A phenylalanine on one of the target's helices lies between a patch of aliphatic side chains and a run of acidic ones. The target is a Campylobacter RelE/ParE family toxin from a type II toxin-antitoxin system, or possibly one domain of it, and the binder is a nanobody.

Target sequence: MNIILTEYFIESLGKIVDFIAKGSEARADKFADDVFAAIQSATFMPKKHRKNEFLGDENARDIIFKGYVITFCIKENELEVLEIFKENLPSFY

Starting nanobody: QLQLVESGGGLVQAGGSMRLSCAASRNVYLYRLGWHRQAPGKQRELVAKIVVTHTSYADSVKGRFTISRDNTKNTVYLQMNSLKVEDTAVYYCAARLGSTTEKYWGQGTQVTVSS

Here is the predicted structure of the unmutated complex.
């Protein structure tokens, strides 16, 4: 199963990593590693994750990770990662 | 398995510029990417890395070297400016999937800076 990262996801993740890195490069590296591990793990049973009812797409799912939500869409043999955001502030609103 | 192939090395005079390229055999979006170098008789040292969009550099190269990548070409670059004789080394591209201890290395490309 192929993983596709959208530009919006990359930019969003990059901003979070940059912010953490101001305090600690090591914590920023660890955060990015953990996000990528969560995405990789999602390819194993992608429909097991919580449905994203906000998008109205039955193939959209959320990974909940350390107070963040990572939204992805399942397409044939692809897992498209759309966004990462802090759980209390929906970005599609 | 991921394969990495470096290119762009060679001989350059001090003060000159050179760009190294590292072609990956597949998509490397999820990898921590970096450049290391090893001078004769010394340990391999990290020179530059990029994690998502965040870059960081060894103090010895800050302001002179720039790491970047082109995700559409699965390629990582190292732009080296204001080269010094002490930059002479074999330069290696590295990629690491953050959830594992596996680290992939290219075969290296020689950079020689003459005075």
């Amino acid at each position: 199963m192929n993983i596709i990262l959208t530009e919006y996801f990359i930019e969003s993740l990059g901003k979070i990593v940059d912010f953490i890195a101001k305090g600690s490069e090591a914590r920023a590296d660890k955060f990015a590693d953990d996000v990528f591990a969560a995405i990789q793990s999602a390819t194993f049973m992608p429909k097991k994750h919580r449905k994203n009812e906000f998008l109205g797409d039955e193939n959209a799912r959320d990974i909940i990770f350390k107070g963040y939500v990572i939204t992805f869409c399942i397409k044939e043999n692809e897992l498209e990662v759309l966004e990462i955001f802090k759980e209390n502030l929906p970005s599609f609103y | 398995q991921l394969q990495l192939v470096e290119s762009g090395g060679g001989l350059v005079q001090a003060g000159g510029s050179m760009r190294l390229s590292c072609a990956a055999s597949r998509n490397v979006y999820l990898y921590r990417l970096g450049w290391h170098r090893q001078a004769p008789g010394k340990q391999r040292e990290l020179v530059a890395k990029i994690v998502v969009t965040h870059t960081s550099y060894a103090d010895s190269v800050k302001g002179r070297f720039t790491i970047s990548r082109d995700n559409t070409k699965n390629t990582v670059y190292l732009q080296m400016n204001s080269l010094k004789v002490e930059d002479t080394a074999v330069y290696y591209c590295a990629a690491r999937l953050g959830s594992t201890t596996e680290k992939y290395w290219g075969q290296g490309t020689q950079v020689t800076v003459s005075s």

All structures and outcomes here come from computation, not from an assay. Numbering is sequential along each chain, not by an antibody scheme. Each mutant is built on and compared with the reference, the best design so far, initially the starting nanobody.

## Mutant 1: Y29R/L30Y

Introduced into the binder, Y29R/L30Y severely compromises predicted affinity. In the reference's CDR1, Tyr29 rests on target Leu5, and Leu30 on target Ile3, Leu5, Phe36 and Gln40. The mutant has no reliable pose. Charge may suit this greasy patch poorly, but neither swap is isolated.

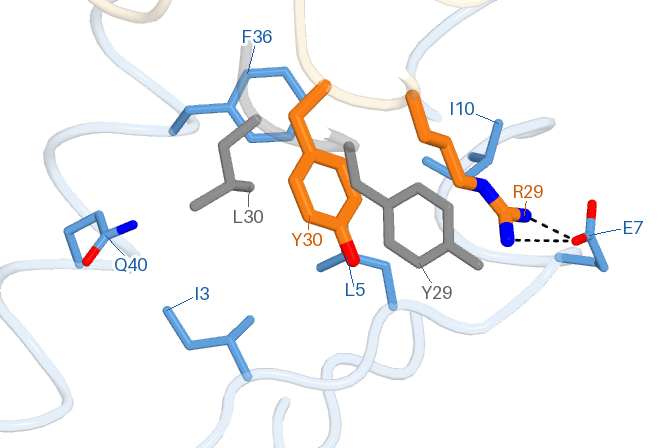
Y29R/L30Y near target Ile3, Leu5 and Phe36, with old side chains gray, new ones orange and target residues blue. Dashes in these pictures mark polar contacts in a single prediction; the discussion ignores those that don't recur across predictions.

## Mutant 2: S99A

With S99A applied, binding is predicted to be maintained. In CDR3, Ser99 grazes target Asp33 and Ala37, while alanine grazes Asp33 and Asp34. The hydroxyl seems to contribute little, and the swap is not kept.

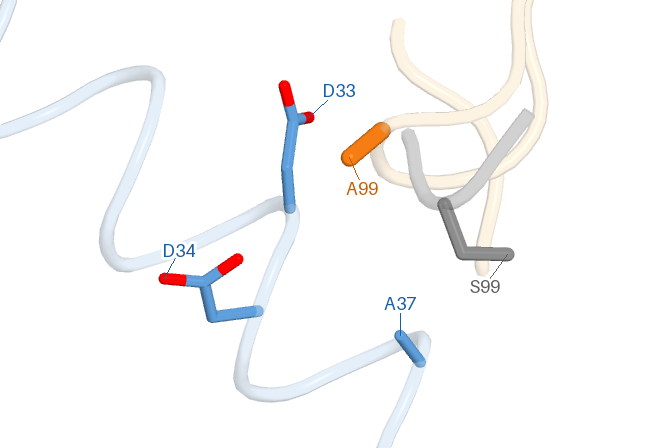
S99A beside target Asp33, Asp34 and Ala37.

## Mutant 3: V51H/H54K

As a result of V51H/H54K, predicted affinity is lost. In CDR2, Val51 makes only glancing contact, but His54 lies against target Val17, Ala21 and Glu25 and hydrogen-bonds to Asp18 and Glu25. Losing that network is a plausible cost, although the mutant's placement is uncertain and either swap could be responsible.

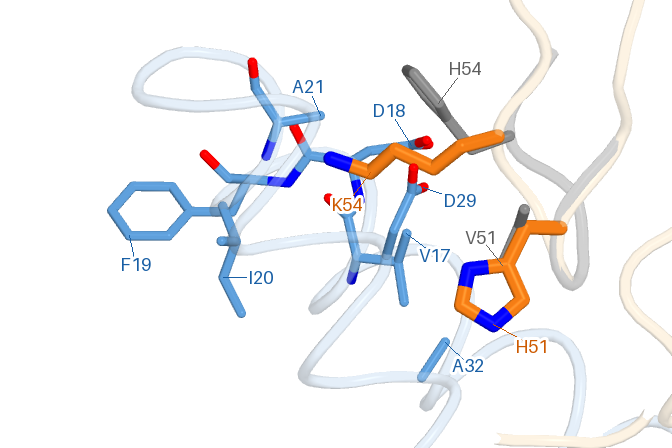
V51H/H54K laid onto the reference pose, near target Val17, Asp18, Ala21 and Asp29.

## Mutant 4: G98K

Introducing G98K compromises modelled affinity. Gly98 in CDR3 just reaches target Asp33. Lysine could in principle pair with that carboxylate, but no dependable pose supports such a pairing.

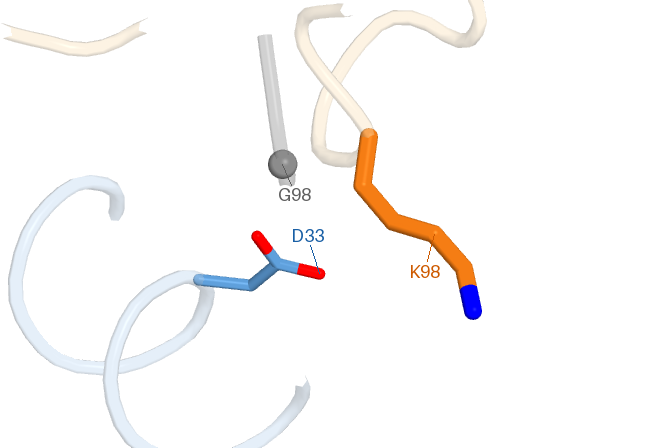
G98K beside target Asp33.

## Mutant 5: L30Y/R32H

With L30Y/R32H applied, binding is expected to stay about level. In CDR1, Tyr30 keeps leucine's contacts with target Leu5 and Phe36 but drops Ile3 and Gln40. His32 still leans on target Asp29, and a hydrogen bond replaces arginine's salt bridge to Asp33. The pair is not kept, but its tolerance casts suspicion on Y29R in mutant 1.

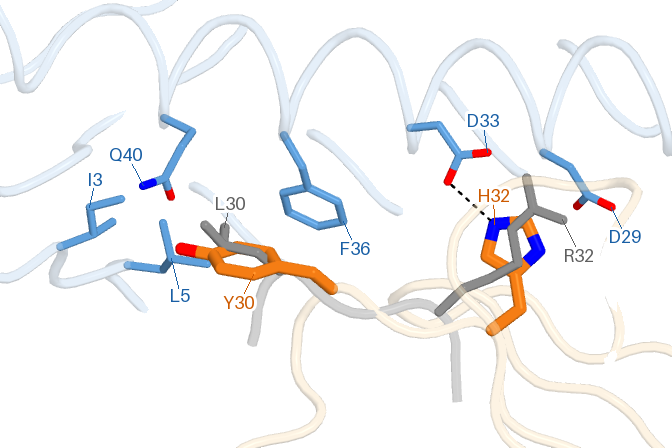
L30Y/R32H with target Leu5, Asp29, Asp33 and Phe36.

## Mutant 6: G98R

As a result of G98R, much predicted affinity is lost. Glycine's faint contact with target Asp33 gives way to a complex that cannot be placed confidently. Taken with lysine, this suggests that positive charge alone does not suit position 98, despite the nearby acid.

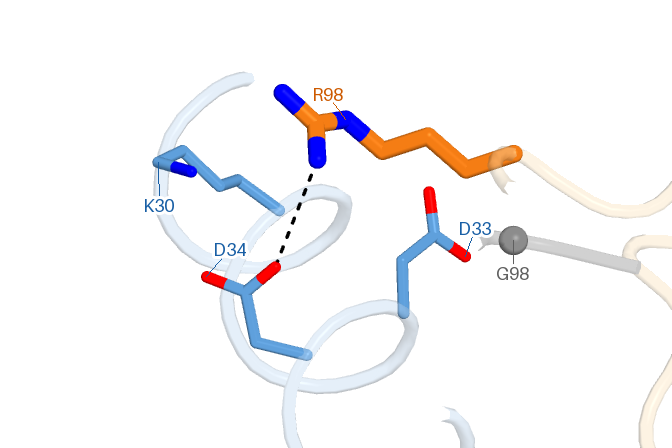
G98R near target Lys30, Asp33 and Asp34.

## Mutant 7: R32N

Introduced into CDR1, R32N gives a lower computed affinity. Arg32 touches target Asp29 and forms a salt bridge with Asp33. The mutant's pose is unresolved, but a short, neutral asparagine may fail to reach these acids.

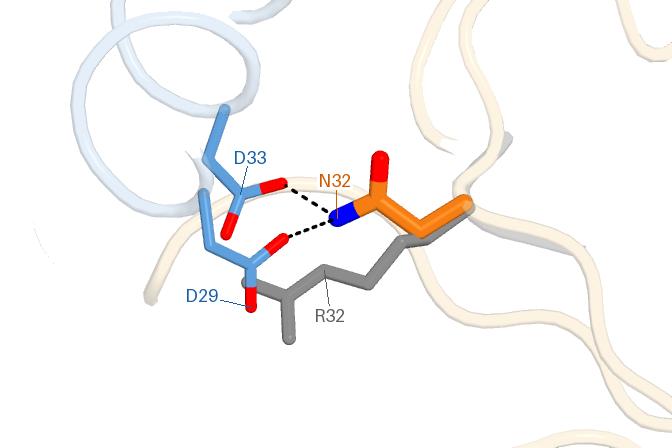
R32N beside target Asp29 and Asp33.

## Mutant 8: L30P

With L30P applied, predicted binding is sharply reduced. No trustworthy pose emerges. Proline probably cannot cover target Ile3, Leu5 and Phe36 as leucine does, and its ring may also distort the CDR1 backbone.

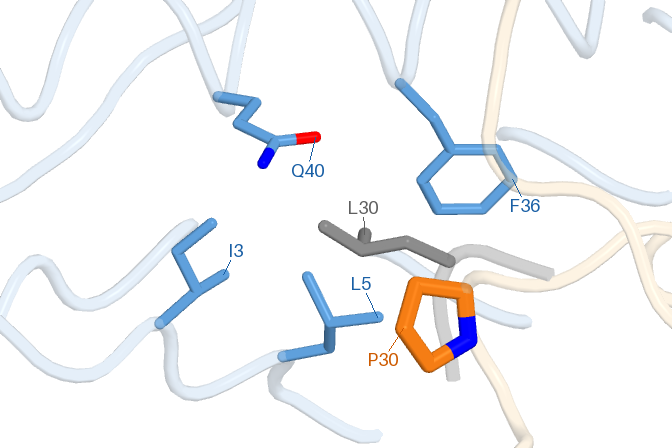
L30P among target Ile3, Leu5, Phe36 and Gln40.

## Mutant 9: G98T

As a result of G98T, modelled affinity drops. Threonine puts a short, beta-branched side chain where glycine skims target Asp33. That shape may sit badly in the loop, though the pose is too uncertain to tell.

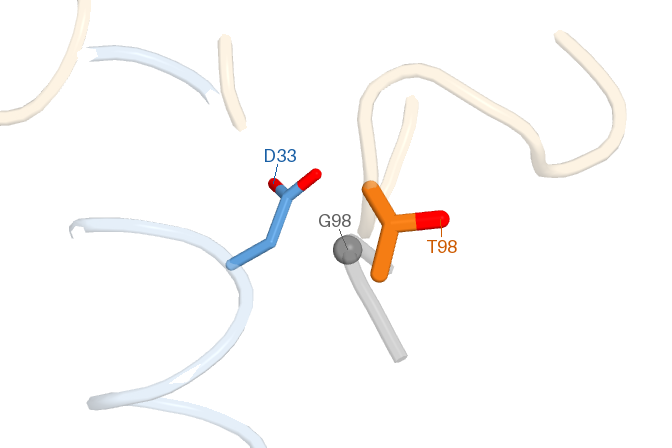
G98T next to target Asp33.

## Mutant 10: V51K/G98N

Introduced together, V51K/G98N give a far poorer predicted affinity. Val51 lightly touches target Val17, Asp29 and Ala32, and Gly98 sits by Asp33. Both replacements are polar and may be costly to bury, but there is no credible pose and their effects cannot be separated. The starting nanobody is still the reference.

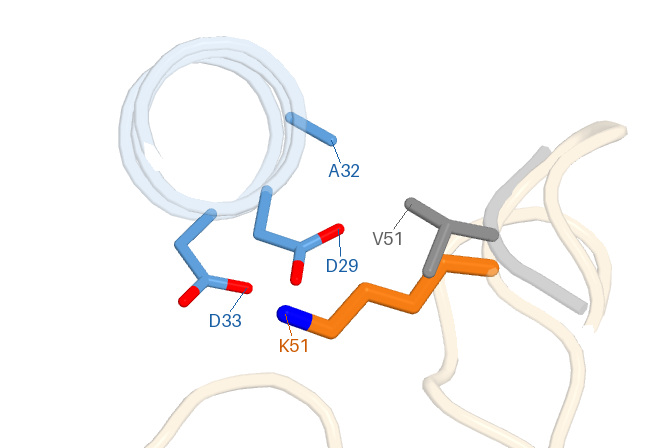
The V51K swap near target Asp29, Ala32 and Asp33.

## Mutant 11: G98Y

With G98Y applied, predicted binding is greatly enhanced. Where glycine hardly met target Asp33, tyrosine settles against target Ala32 and Phe36. Binder Arg32 gains a salt bridge to target Asp29 and a hydrogen bond to its backbone, while binder Val52 loses contact with Phe36. The flat ring apparently covers a nonpolar surface that lysine, arginine and threonine match poorly. This mutant becomes the reference.

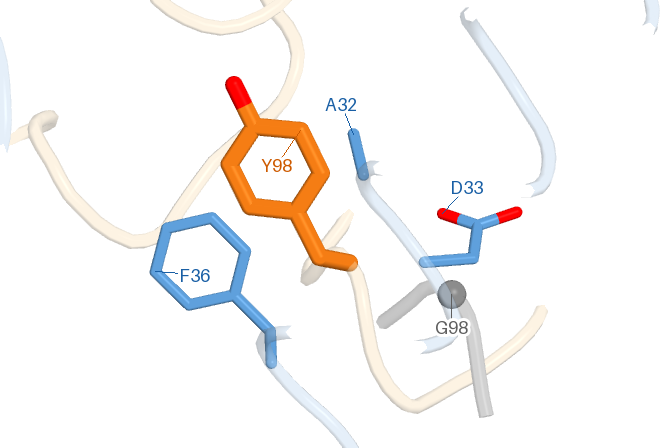
G98Y with target Ala32, Asp33 and Phe36.

## Mutant 12: T53E

As a result of T53E, computed affinity falls steeply. Thr53 in CDR2 lies on target Gly14, whereas glutamate contacts Ile10 instead, and binder Ser99 picks up target Gln40. A carboxylate beside a hydrophobic residue, on a helix that also carries Glu11 and Asp18, may pay for both desolvation and repulsion.

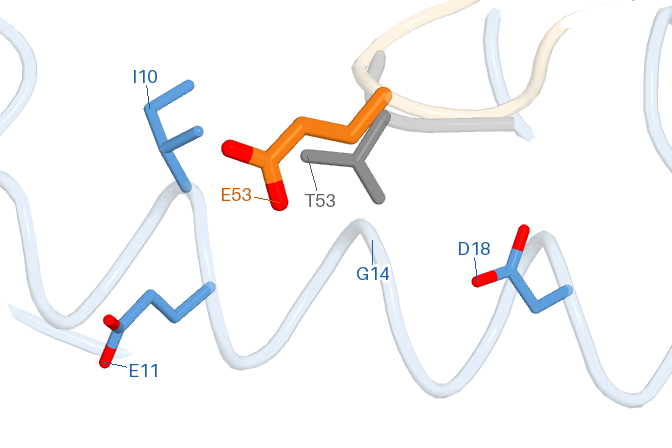
T53E near target Ile10, Glu11, Gly14 and Asp18.

## Mutant 13: V52W/R96Y

Introduced into the binder, V52W/R96Y heavily compromises expected affinity. Val52 fits against target Leu13 and Gly14, and Arg96 in CDR3 forms a salt bridge with target Asp33. Tryptophan may crowd the helix, and tyrosine removes the charge. The mutant has no settled pose, and either swap may dominate.

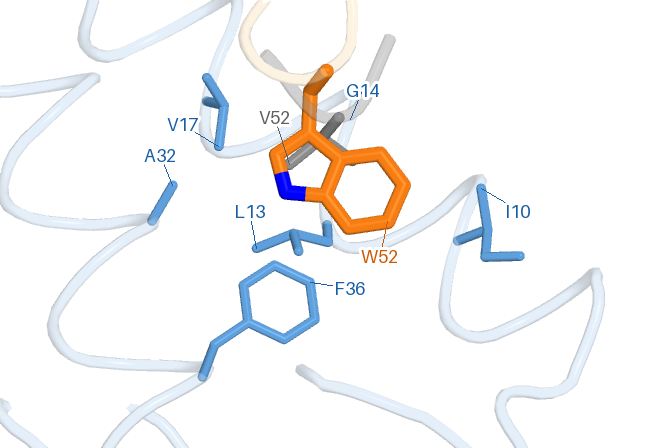
The V52W swap among target Ile10, Leu13, Gly14, Val17 and Phe36.

## Mutant 14: V51M/Y98V

With V51M/Y98V applied, modelled binding is strongly reduced. Valine removes the ring lying on target Ala32 and Phe36, and methionine lengthens a side chain near target Val17. Loss of the ring is a likely contributor, but paired swaps and an unreliable pose leave this open.

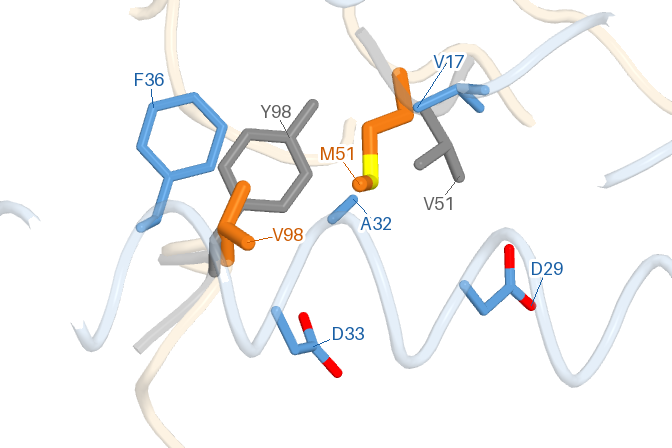
V51M/Y98V laid onto the reference pose, with target Val17, Ala32 and Phe36.

## Mutant 15: Y29V

As a result of Y29V, predicted affinity is gained. In the current reference, Tyr29 rests on target Ile10. Valine only brushes Leu5 and Ile10, and binder Val52 now packs against Ile10. The smaller residue may let CDR2 seat more closely. Val29 joins Tyr98 in the reference.

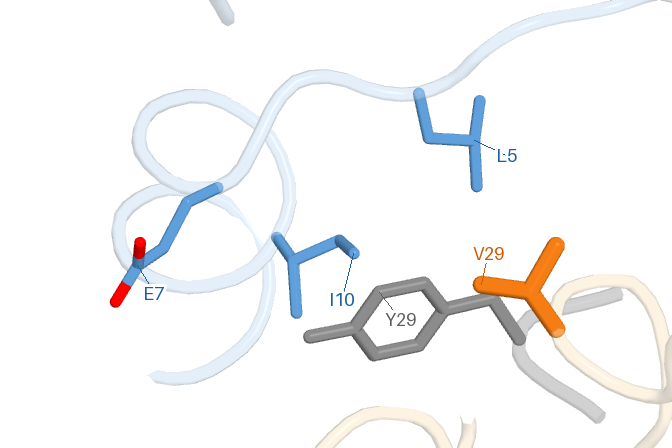
Y29V near target Leu5, Glu7 and Ile10.

## Mutant 16: S56H/S99G

Introduced into the binder, S56H/S99G gives an improved predicted affinity. Ser56 in CDR2 scarcely reaches target Glu25, whereas histidine lies against it and hydrogen-bonds to it. Binder Lys49 also gains packing and a salt bridge with Glu25. Gly99 trades serine's faint contacts with target Phe36, Ala37 and Gln40 for a backbone hydrogen bond to Asp33. Either swap could supply the benefit, and both enter the reference.

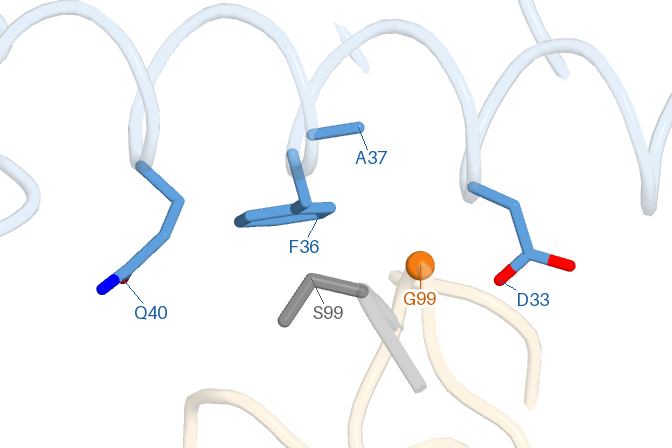
The S99G swap beside target Asp33, Phe36, Ala37 and Gln40.

## Mutant 17: Y98I

With Y98I applied, binding is predicted to be much reduced. Isoleucine retains contact with target Ala32 and Phe36 and adds Asp33, while binder Leu30 loses target Ile3. These changes hardly explain so large a drop, though a flat ring may fit better than a branched chain. Tyr98 stays.

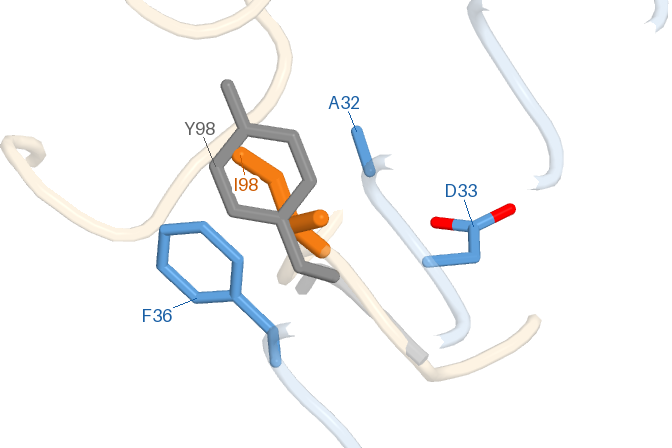
Y98I with target Ala32, Asp33 and Phe36.

## Overall reference and target preferences

The best design is mutant 16, which carries Y29V/S56H/G98Y/S99G and is predicted to bind far better than the start, with a confidently modelled interface.

Final nanobody: QLQLVESGGGLVQAGGSMRLSCAASRNVVLYRLGWHRQAPGKQRELVAKIVVTHTHYADSVKGRFTISRDNTKNTVYLQMNSLKVEDTAVYYCAARLYGTTEKYWGQGTQVTVSS

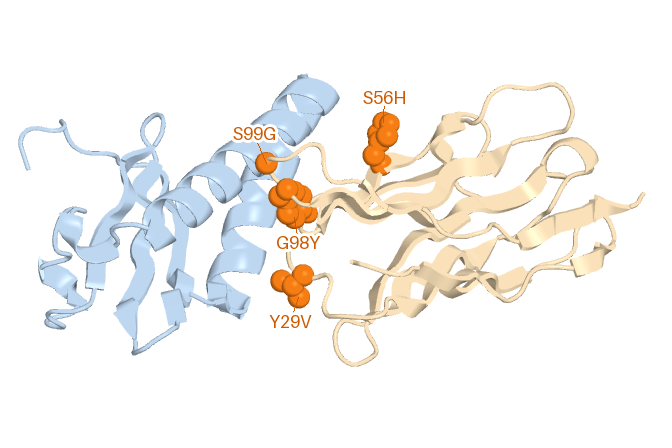
The whole final complex, with the target pale blue, the binder pale orange and side chains that differ from the start as orange spheres.

The predictions favor a nonpolar core around target Phe36. Tyrosine is the best residue tried at binder position 98, covering target Ala32 and Phe36. Binder Leu30 spans target Ile3, Leu5 and Phe36, and valine does better than tyrosine at neighboring position 29. The compact binder residues Val51 and Val52 meet the target helix from Ile10 to Val17.

Around that core, the models favor cations and hydrogen-bond donors facing the target's acids. Binder Arg32 pairs with target Asp29, Lys49 with Glu25 and Asp29, and Arg96 with Asp33. Binder His54 hydrogen-bonds to target Asp18 and Glu25, His56 to Glu25, and the Gly99 backbone to Asp33, though several of these roles are never tested alone.

In the binder, the predictions argue against basic or beta-branched residues at 98, proline at 30, asparagine at 32 and glutamate at 53. Evidence from paired swaps also discourages, more tentatively, arginine at 29, larger residues at 51 and 52, and replacing His54 or Arg96.